The target is a CARD domain-containing protein from Percomorphaceae, possibly just one domain of it.

Target (residues unprefixed): MLTLQDRLLLVRTQFISRVSESVLDQLLDNLLERGVVNDEEMQSVRAKIRADKARDLIDTVRRKGTEAKVVLLTFVFLISGH

Starting antibody Fv (heavy H: and light L:, each numbered sequentially): VH: QVQLQQSGPGLVKPSGTLSLTCAVSGASISKLYFWSWVRQSPGRGLEWIGGILGGIIKHYSPSLKSRVTMSVDQPKNQFSLHLTSVTAADTAVYYCARLIAIFDYWGQGTLVTVSS VL: DIQLTQSPSSLSVSVGDRVTITCRASQAEFSLYAWYQQKPGKAPKLLLYADSVLPSGVPSRFSGSGSGTDFTLTISSLQPEDFATYYCQHYHGQIFFGGGTKVEIK

Here is the predicted structure of the unmutated complex.
């Protein structure tokens, strides 16, 4: 069974290419509301444009705890059909 | 505090359309969650029907996709399920529920009986 | 479609017993498991997610484990409030639920 970090790596390119800016902002808000990331960690992510924002968000989540990873993976699994 | 309140008729005739609505309070349905429907019957247990991500993107169970429509009423902060061509096999308790990582909030459930 | 086979379908047990419920998927690729508890007349309640993570407020007597296609929910010492039906859930392009395990008083 692949680790959550490995699963995030496998879906990374699809996530970066497909997710809209408004969805990214809402994902960030959801992660912040759940307390699994904080504003300091996400400050530079908020300032970036869509593709760079998506890349920075998923790469930050790959370094965070289980709940952050599960939120992002669940989103990707449901919308991407993985 | 988020609450999901269901409404809709509990009796539907065969070949008719099952229609249910879920009213959301304590959160906006435009927030990035799958606003989902799940049903439960003695013969099949729990079955995910589908959901609407952020009030915009629809994702339906492949086995039900041809008969399912889901919609959003943004002003009323509500989302709805329509299931067409129903048979007795569609008799179940229908739940609305919110998903992003897990189903953290559920509606109260609506028993829908398909009978003539 | 992926199938989830949950076993046993029912258990007759006593307070204090160790309870183990198994969920088996026909395919394990890109999957996450969750477990729900349901009491009569109520919606399911989350017990575990991401295979073994225990949410705040869920008692530590509940645990999850597994690898590959086999995942288990364990109740280390059953309490009176634990008599319920338990469902596993699997994510794989869509959401699948197991058939349920009814845990009843002996």

All structures and binding outcomes here are predictions from computer models, not measurements.

## Variant 1

Problem: The starting design, our first running best, has no reliable pose, so its contacts are unknown. We change D to S at position L:51 and G to A at L:93. Is the variant predicted to bind more or less avidly?

Solution: Less avidly. The pose stays uncertain, leaving no contacts to explain why.

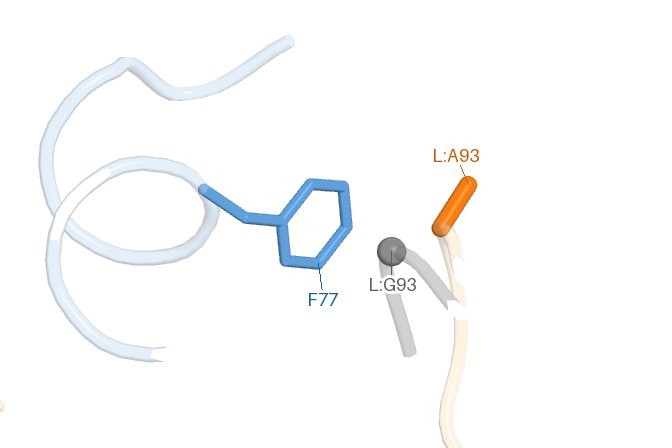
G to A at L:93 near F77, old binder overlaid on the new pose, with old side chains gray, new ones orange and target residues blue. In every panel, a dashed line is a polar contact in that particular model; only those that persist from model to model count as bonds in the text.

## Variant 2

Problem: Up, down or flat: predicted binding after K to N at H:31 and A to W at L:50?

Solution: Down. With no settled pose, neither change can be singled out.

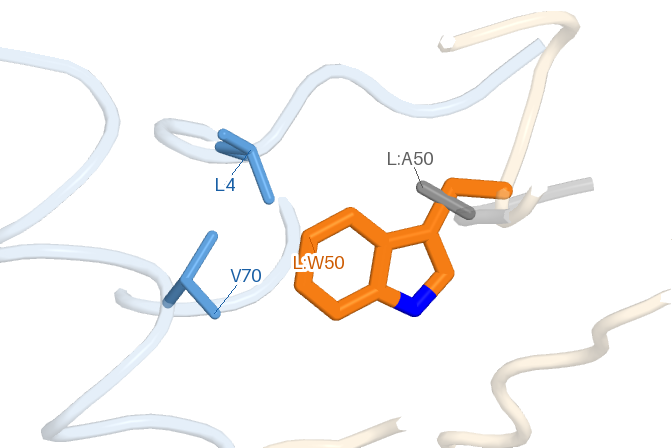
A to W at L:50 near L4 and V70, old binder overlaid on the new pose.

## Variant 3

Problem: With Y to L at L:49, D to G at L:51 and G to I at L:93, does the modelled binder become less sticky?

Solution: Yes, less sticky. Its placement remains too uncertain to suggest a cause.

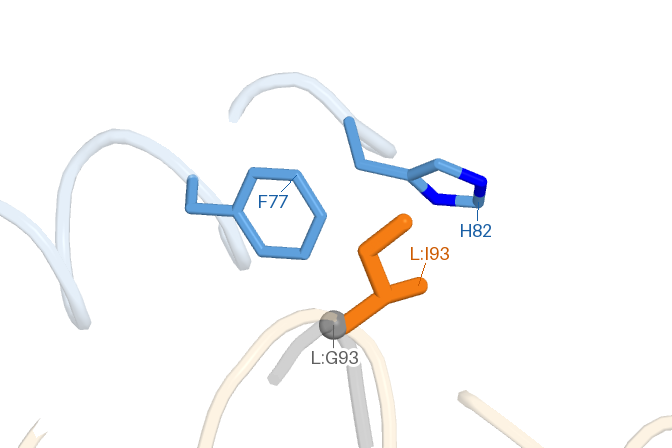
G to I at L:93 near F77 and H82, old binder overlaid on the new pose.

## Variant 4

Problem: Would you expect L to A at H:53, in CDR-H2, to loosen the binder's hold?

Solution: Yes, the predicted hold loosens. Alanine offers less hydrophobic surface, but without a dependable pose that explanation is a guess.

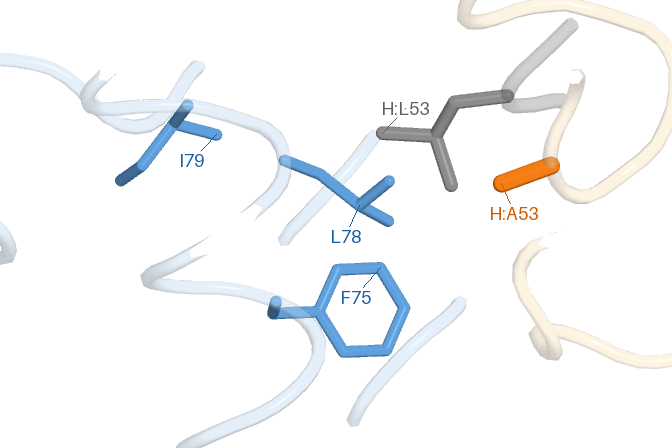
L to A at H:53, with F75, L78 and I79.

## Variant 5

Problem: Would F to W at H:34, in CDR-H1, make any difference to predicted binding?

Solution: Yes, it strengthens, and this becomes the running best. A credible pose emerges, with H:W34 against L78 and I79. The larger ring probably covers this hydrophobic patch more fully.

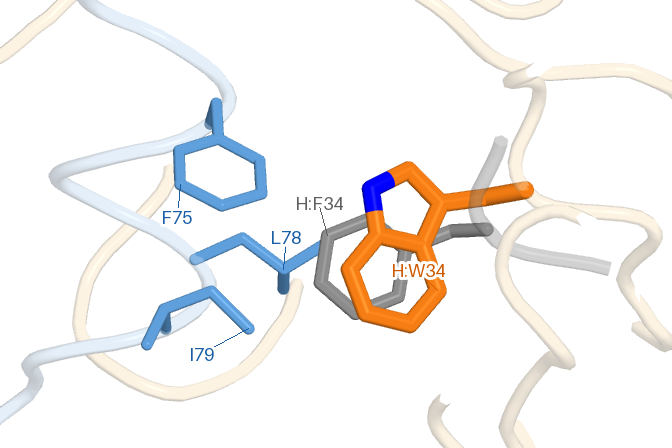
F to W at H:34, with F75, L78 and I79.

## Variant 6

Problem: We change I to V at H:102, which has no steady contact, and G to R at L:93, whose backbone hydrogen-bonds to that of F77. Is predicted binding more or less avid?

Solution: About equally avid, so neither change is kept. The backbone bond survives and L:R93 reaches G81, but L:H92 loses G81 and H:W48 loses L78, perhaps cancelling the gain.

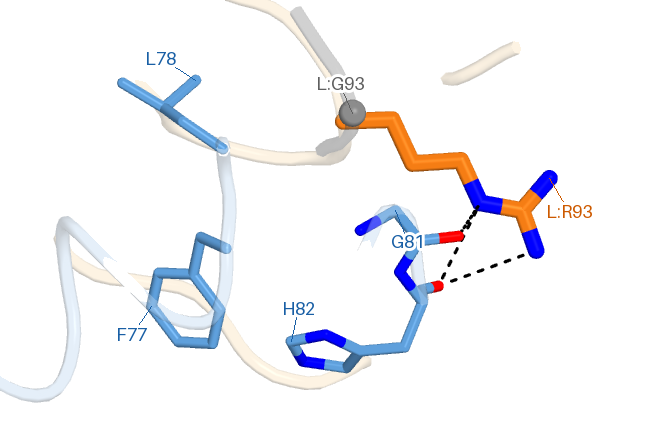
G to R at L:93, with F77, L78, G81 and H82.

## Variant 7

Problem: L:S31 touches F77 and hydrogen-bonds to R7 through its backbone. Up, down or flat: modelled binding after S to G there?

Solution: Flat, and we keep serine. Glycine retains the R7 bond, which needs no side chain. L:H92 picks up F77, while some heavy-chain packing slips.

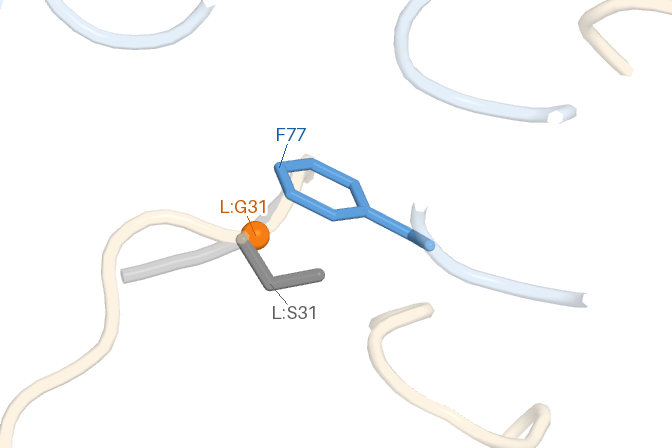
S to G at L:31, with F77.

## Variant 8

Problem: H:L32 rests on Q26, L27 and N30, with a backbone hydrogen bond to N30, and H:L53 meets F75. With L to I at H:32 and L to P at H:53, is the binder predicted to be less sticky?

Solution: Yes, less sticky, and the pose becomes unreliable. Proline may distort CDR-H2, or isoleucine's branching may crowd the target helix.

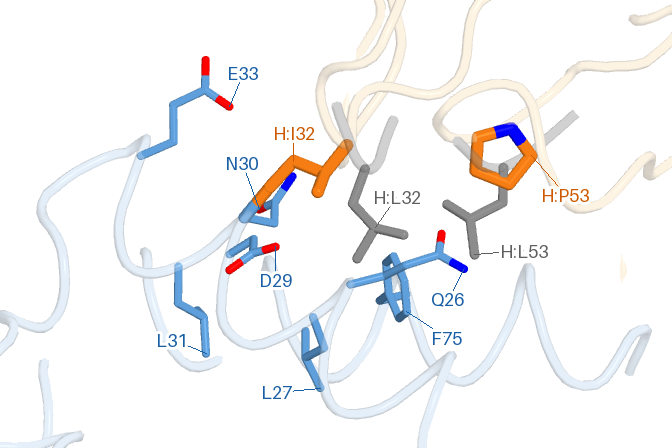
L to I at H:32 and L to P at H:53, with Q26, L27, N30 and F75.

## Variant 9

Problem: H:I100 contacts N30, R34 and V71, L:D51 forms a salt bridge with R7, and L:Y91 lies against T74 and F77. Would you expect I to V at H:100, D to K at L:51 and Y to W at L:91 to loosen the hold?

Solution: Yes, the predicted hold loosens sharply, and no clear pose remains. Lysine facing R7 would turn attraction into repulsion, though the other changes may share the blame.

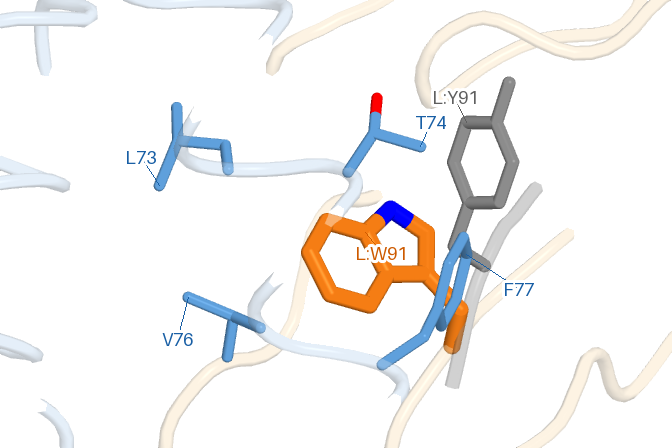
Y to W at L:91, with L73, T74, V76 and F77.

## Variant 10

Problem: Would I to Y at H:100 alone, the CDR-H3 residue against N30, R34 and V71, alter predicted binding?

Solution: Yes, it strengthens, giving a new running best. Tyrosine keeps those neighbours, reaches E67 and hydrogen-bonds to R34. A larger, aromatic side chain seems to fill this space better.

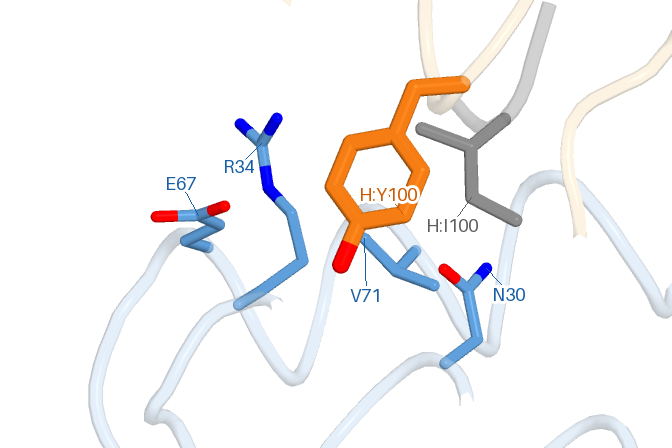
I to Y at H:100, with N30, R34, E67 and V71.

## Variant 11

Problem: Framework residue L:Y49 sits against V70. After Y to M there, is predicted binding more or less avid?

Solution: Far less avid, with no trustworthy pose. Flexible methionine may be a poor substitute for a flat, rigid ring.

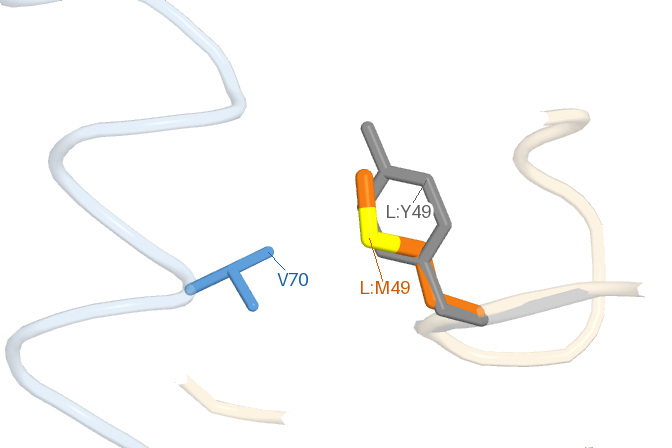
Y to M at L:49 near V70, the variant overlaid on the earlier pose.

## Variant 12

Problem: H:K58 has no lasting target contact. Up, down or flat: predicted binding after K to T there?

Solution: Flat, and lysine stays. Threonine makes no steady contact either, which likely explains the indifference.

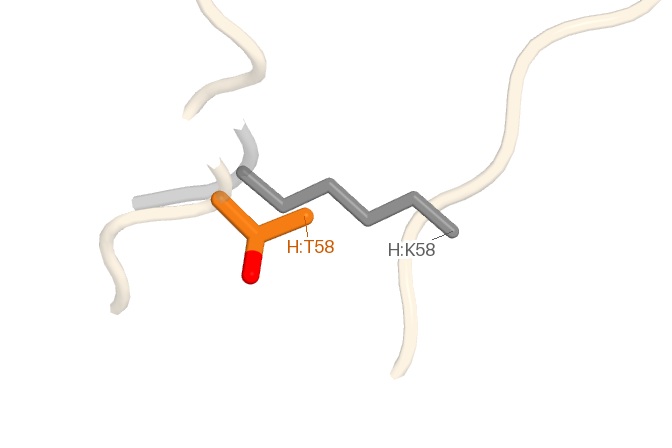
K to T at H:58, with no target residue close enough to draw.

## Variant 13

Problem: H:K31 touches E33, H:L32 meets Q26 and N30, and L:F30 covers L2, L10 and F77. With K to N at H:31, L to Q at H:32 and F to L at L:30, does the modelled binder become less sticky?

Solution: No, much stickier, and all three changes carry forward. H:N31 hydrogen-bonds to E33. H:Q32 hydrogen-bonds to Q26, touches D29 and bonds through its backbone to E33 as well as N30. L:L30 trades L2 for R7.

Amides plausibly suit this polar helix face, but no change is isolated, and H:N31 also appeared in the losing variant 2.

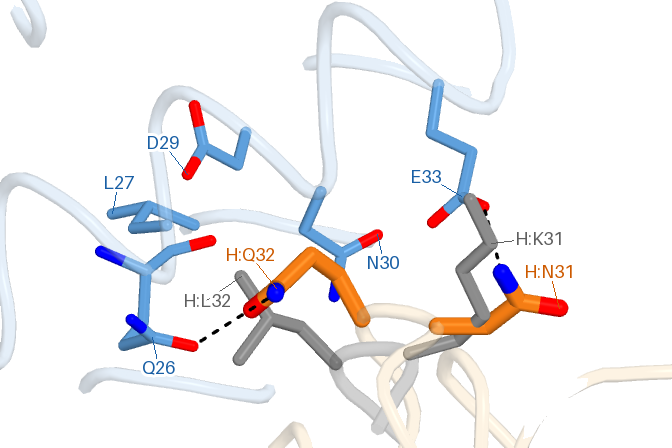
L to Q at H:32 and K to N at H:31, with Q26, D29, N30 and E33.

## Variant 14

Problem: H:Q32 has the contacts just described, while H:Y100 lies against N30, R34, E67 and V71, now hydrogen-bonding to E67. Would you expect Q to A at H:32 and Y to F at H:100 to loosen the hold?

Solution: No, the predicted hold tightens, and this becomes the running best. H:A32 keeps its packing and the N30 backbone bond, so glutamine looks dispensable. H:F100 leaves E67, reaches L27 and F75, and bonds to R34 through its backbone. Shedding the hydroxyl may let the ring settle among hydrophobic residues, though either change could drive the gain.

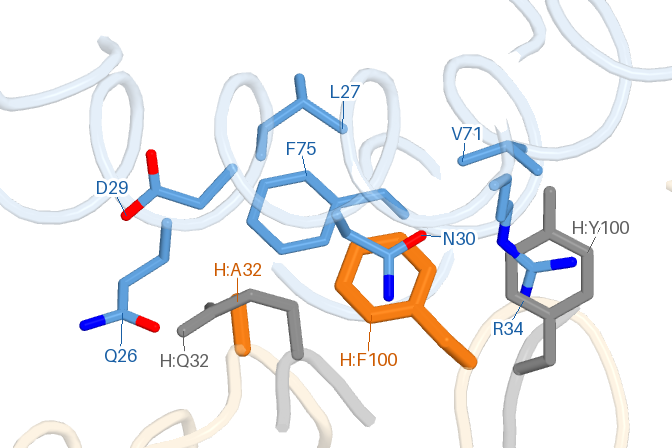
Y to F at H:100 and Q to A at H:32, with Q26, L27, N30, R34, V71 and F75.

## Variant 15

Problem: H:Y33 touches E33, L:L30 packs against R7, L10 and F77, and L:S31 has its backbone bond to R7. Would Y to F at H:33, L to G at L:30 and S to E at L:31 alter predicted binding?

Solution: Yes, it weakens greatly. H:F33 and L:G30 only graze the target, and L:E31 touches F77 but lacks the R7 bond. Losing leucine's hydrophobic cover is one likely contributor.

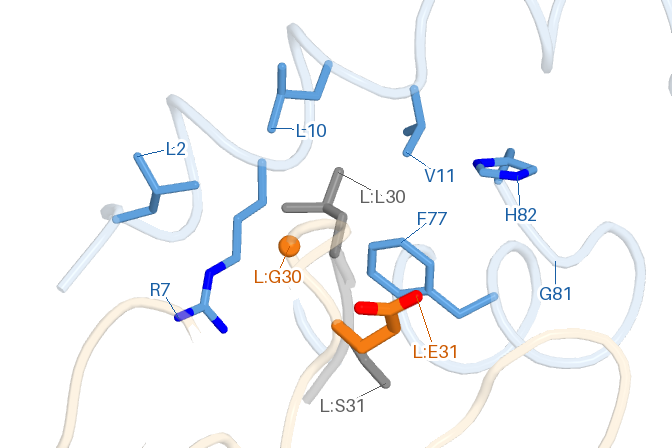
L to G at L:30 and S to E at L:31, with R7, L10 and F77.

## Variant 16

Problem: H:W34 covers F75, L78 and I79, H:I57 meets S22 and V23, and L:L30 contacts R7, L10 and F77. After W to L at H:34, I to F at H:57 and L to E at L:30, is predicted binding more or less avid?

Solution: Far less avid. The pose shifts, H:L34 keeps only L78, H:F57 keeps only V23, and L:E30 moves to L4, hydrogen-bonding to its backbone. That bond probably cannot repay the lost packing.

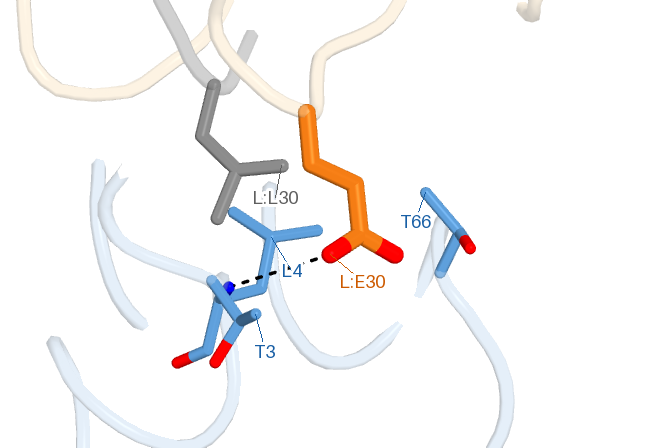
L to E at L:30 near T3, L4 and T66, old binder overlaid on the new pose.

## Variant 17

Problem: Up, down or flat: predicted binding after Y to G at L:49, the residue against V70?

Solution: Far down. Glycine loses V70, while L:L30 loses L10 and H:W48 loses L78. Together with the methionine result, this suggests tyrosine helps support the wider interface.

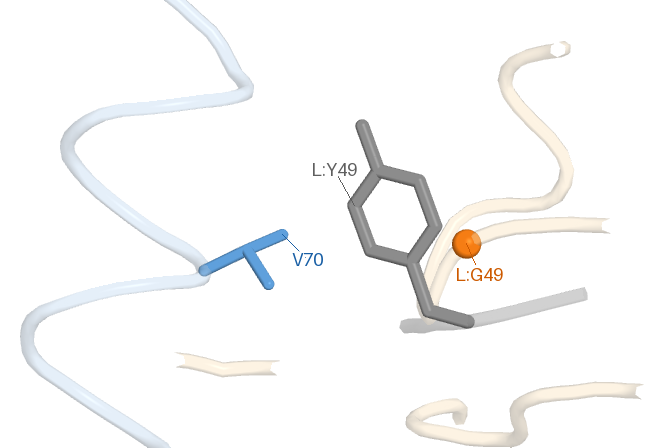
Y to G at L:49, with V70.

## Variant 18

Problem: H:L99 only brushes L78, while L:L32 nestles among L4, R7, L73, T74 and F77. With L to F at H:99 and L to H at L:32, is the binder predicted to be less sticky?

Solution: Yes, far less sticky, with no dependable pose. Polar histidine may suit that largely hydrophobic pocket poorly, or phenylalanine may crowd CDR-H3.

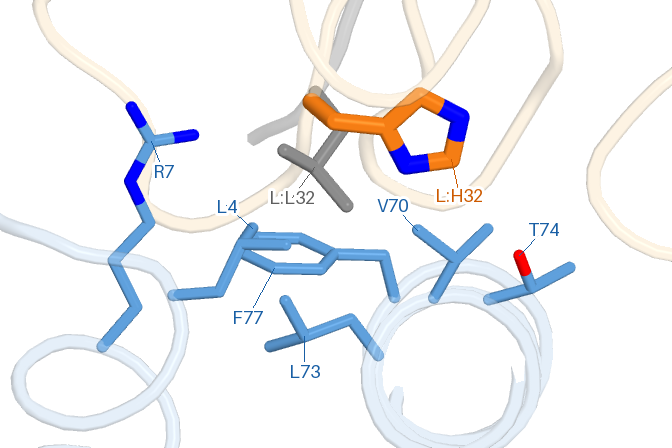
L to H at L:32, with L4, R7, L73, T74 and F77.

## What the target wants

The best design is variant 14, predicted to bind far better than the start. It carries H:N31, H:A32, H:W34, H:F100 and L:L30.

Final sequence: VH: QVQLQQSGPGLVKPSGTLSLTCAVSGASISNAYWWSWVRQSPGRGLEWIGGILGGIIKHYSPSLKSRVTMSVDQPKNQFSLHLTSVTAADTAVYYCARLFAIFDYWGQGTLVTVSS VL: DIQLTQSPSSLSVSVGDRVTITCRASQAELSLYAWYQQKPGKAPKLLLYADSVLPSGVPSRFSGSGSGTDFTLTISSLQPEDFATYYCQHYHGQIFFGGGTKVEIK

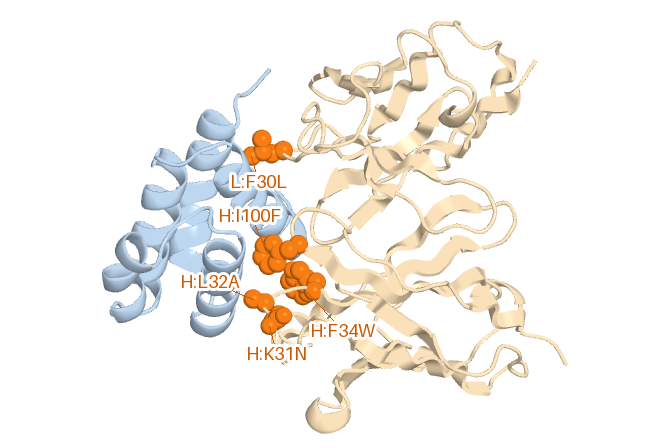
The final complex, target pale blue and binder pale orange, with side chains that differ from the start as orange spheres.

The predictions favor hydrophobic cover along the target helix from V70 to I79. Single changes support tryptophan at H:34 over L78 and I79, an aromatic ring at H:100 beside V71, and tyrosine at L:49 against V70. The final model also places leucines at H:53, L:30 and L:32, and tyrosine at L:91, around F75 and F77.

Polar contacts border this core: L:D51 pairs with R7, and the backbones of H:32, H:100, L:31 and L:93 bond to N30, R34, R7 and F77 respectively. Alanine suffices at H:32, and H:58 tolerates threonine.

The predictions argue most directly against giving up the ring at L:49. Combined changes also caution against shrinking H:34, proline at H:53, positive charge at L:51, glycine or glutamate at L:30, and histidine at L:32.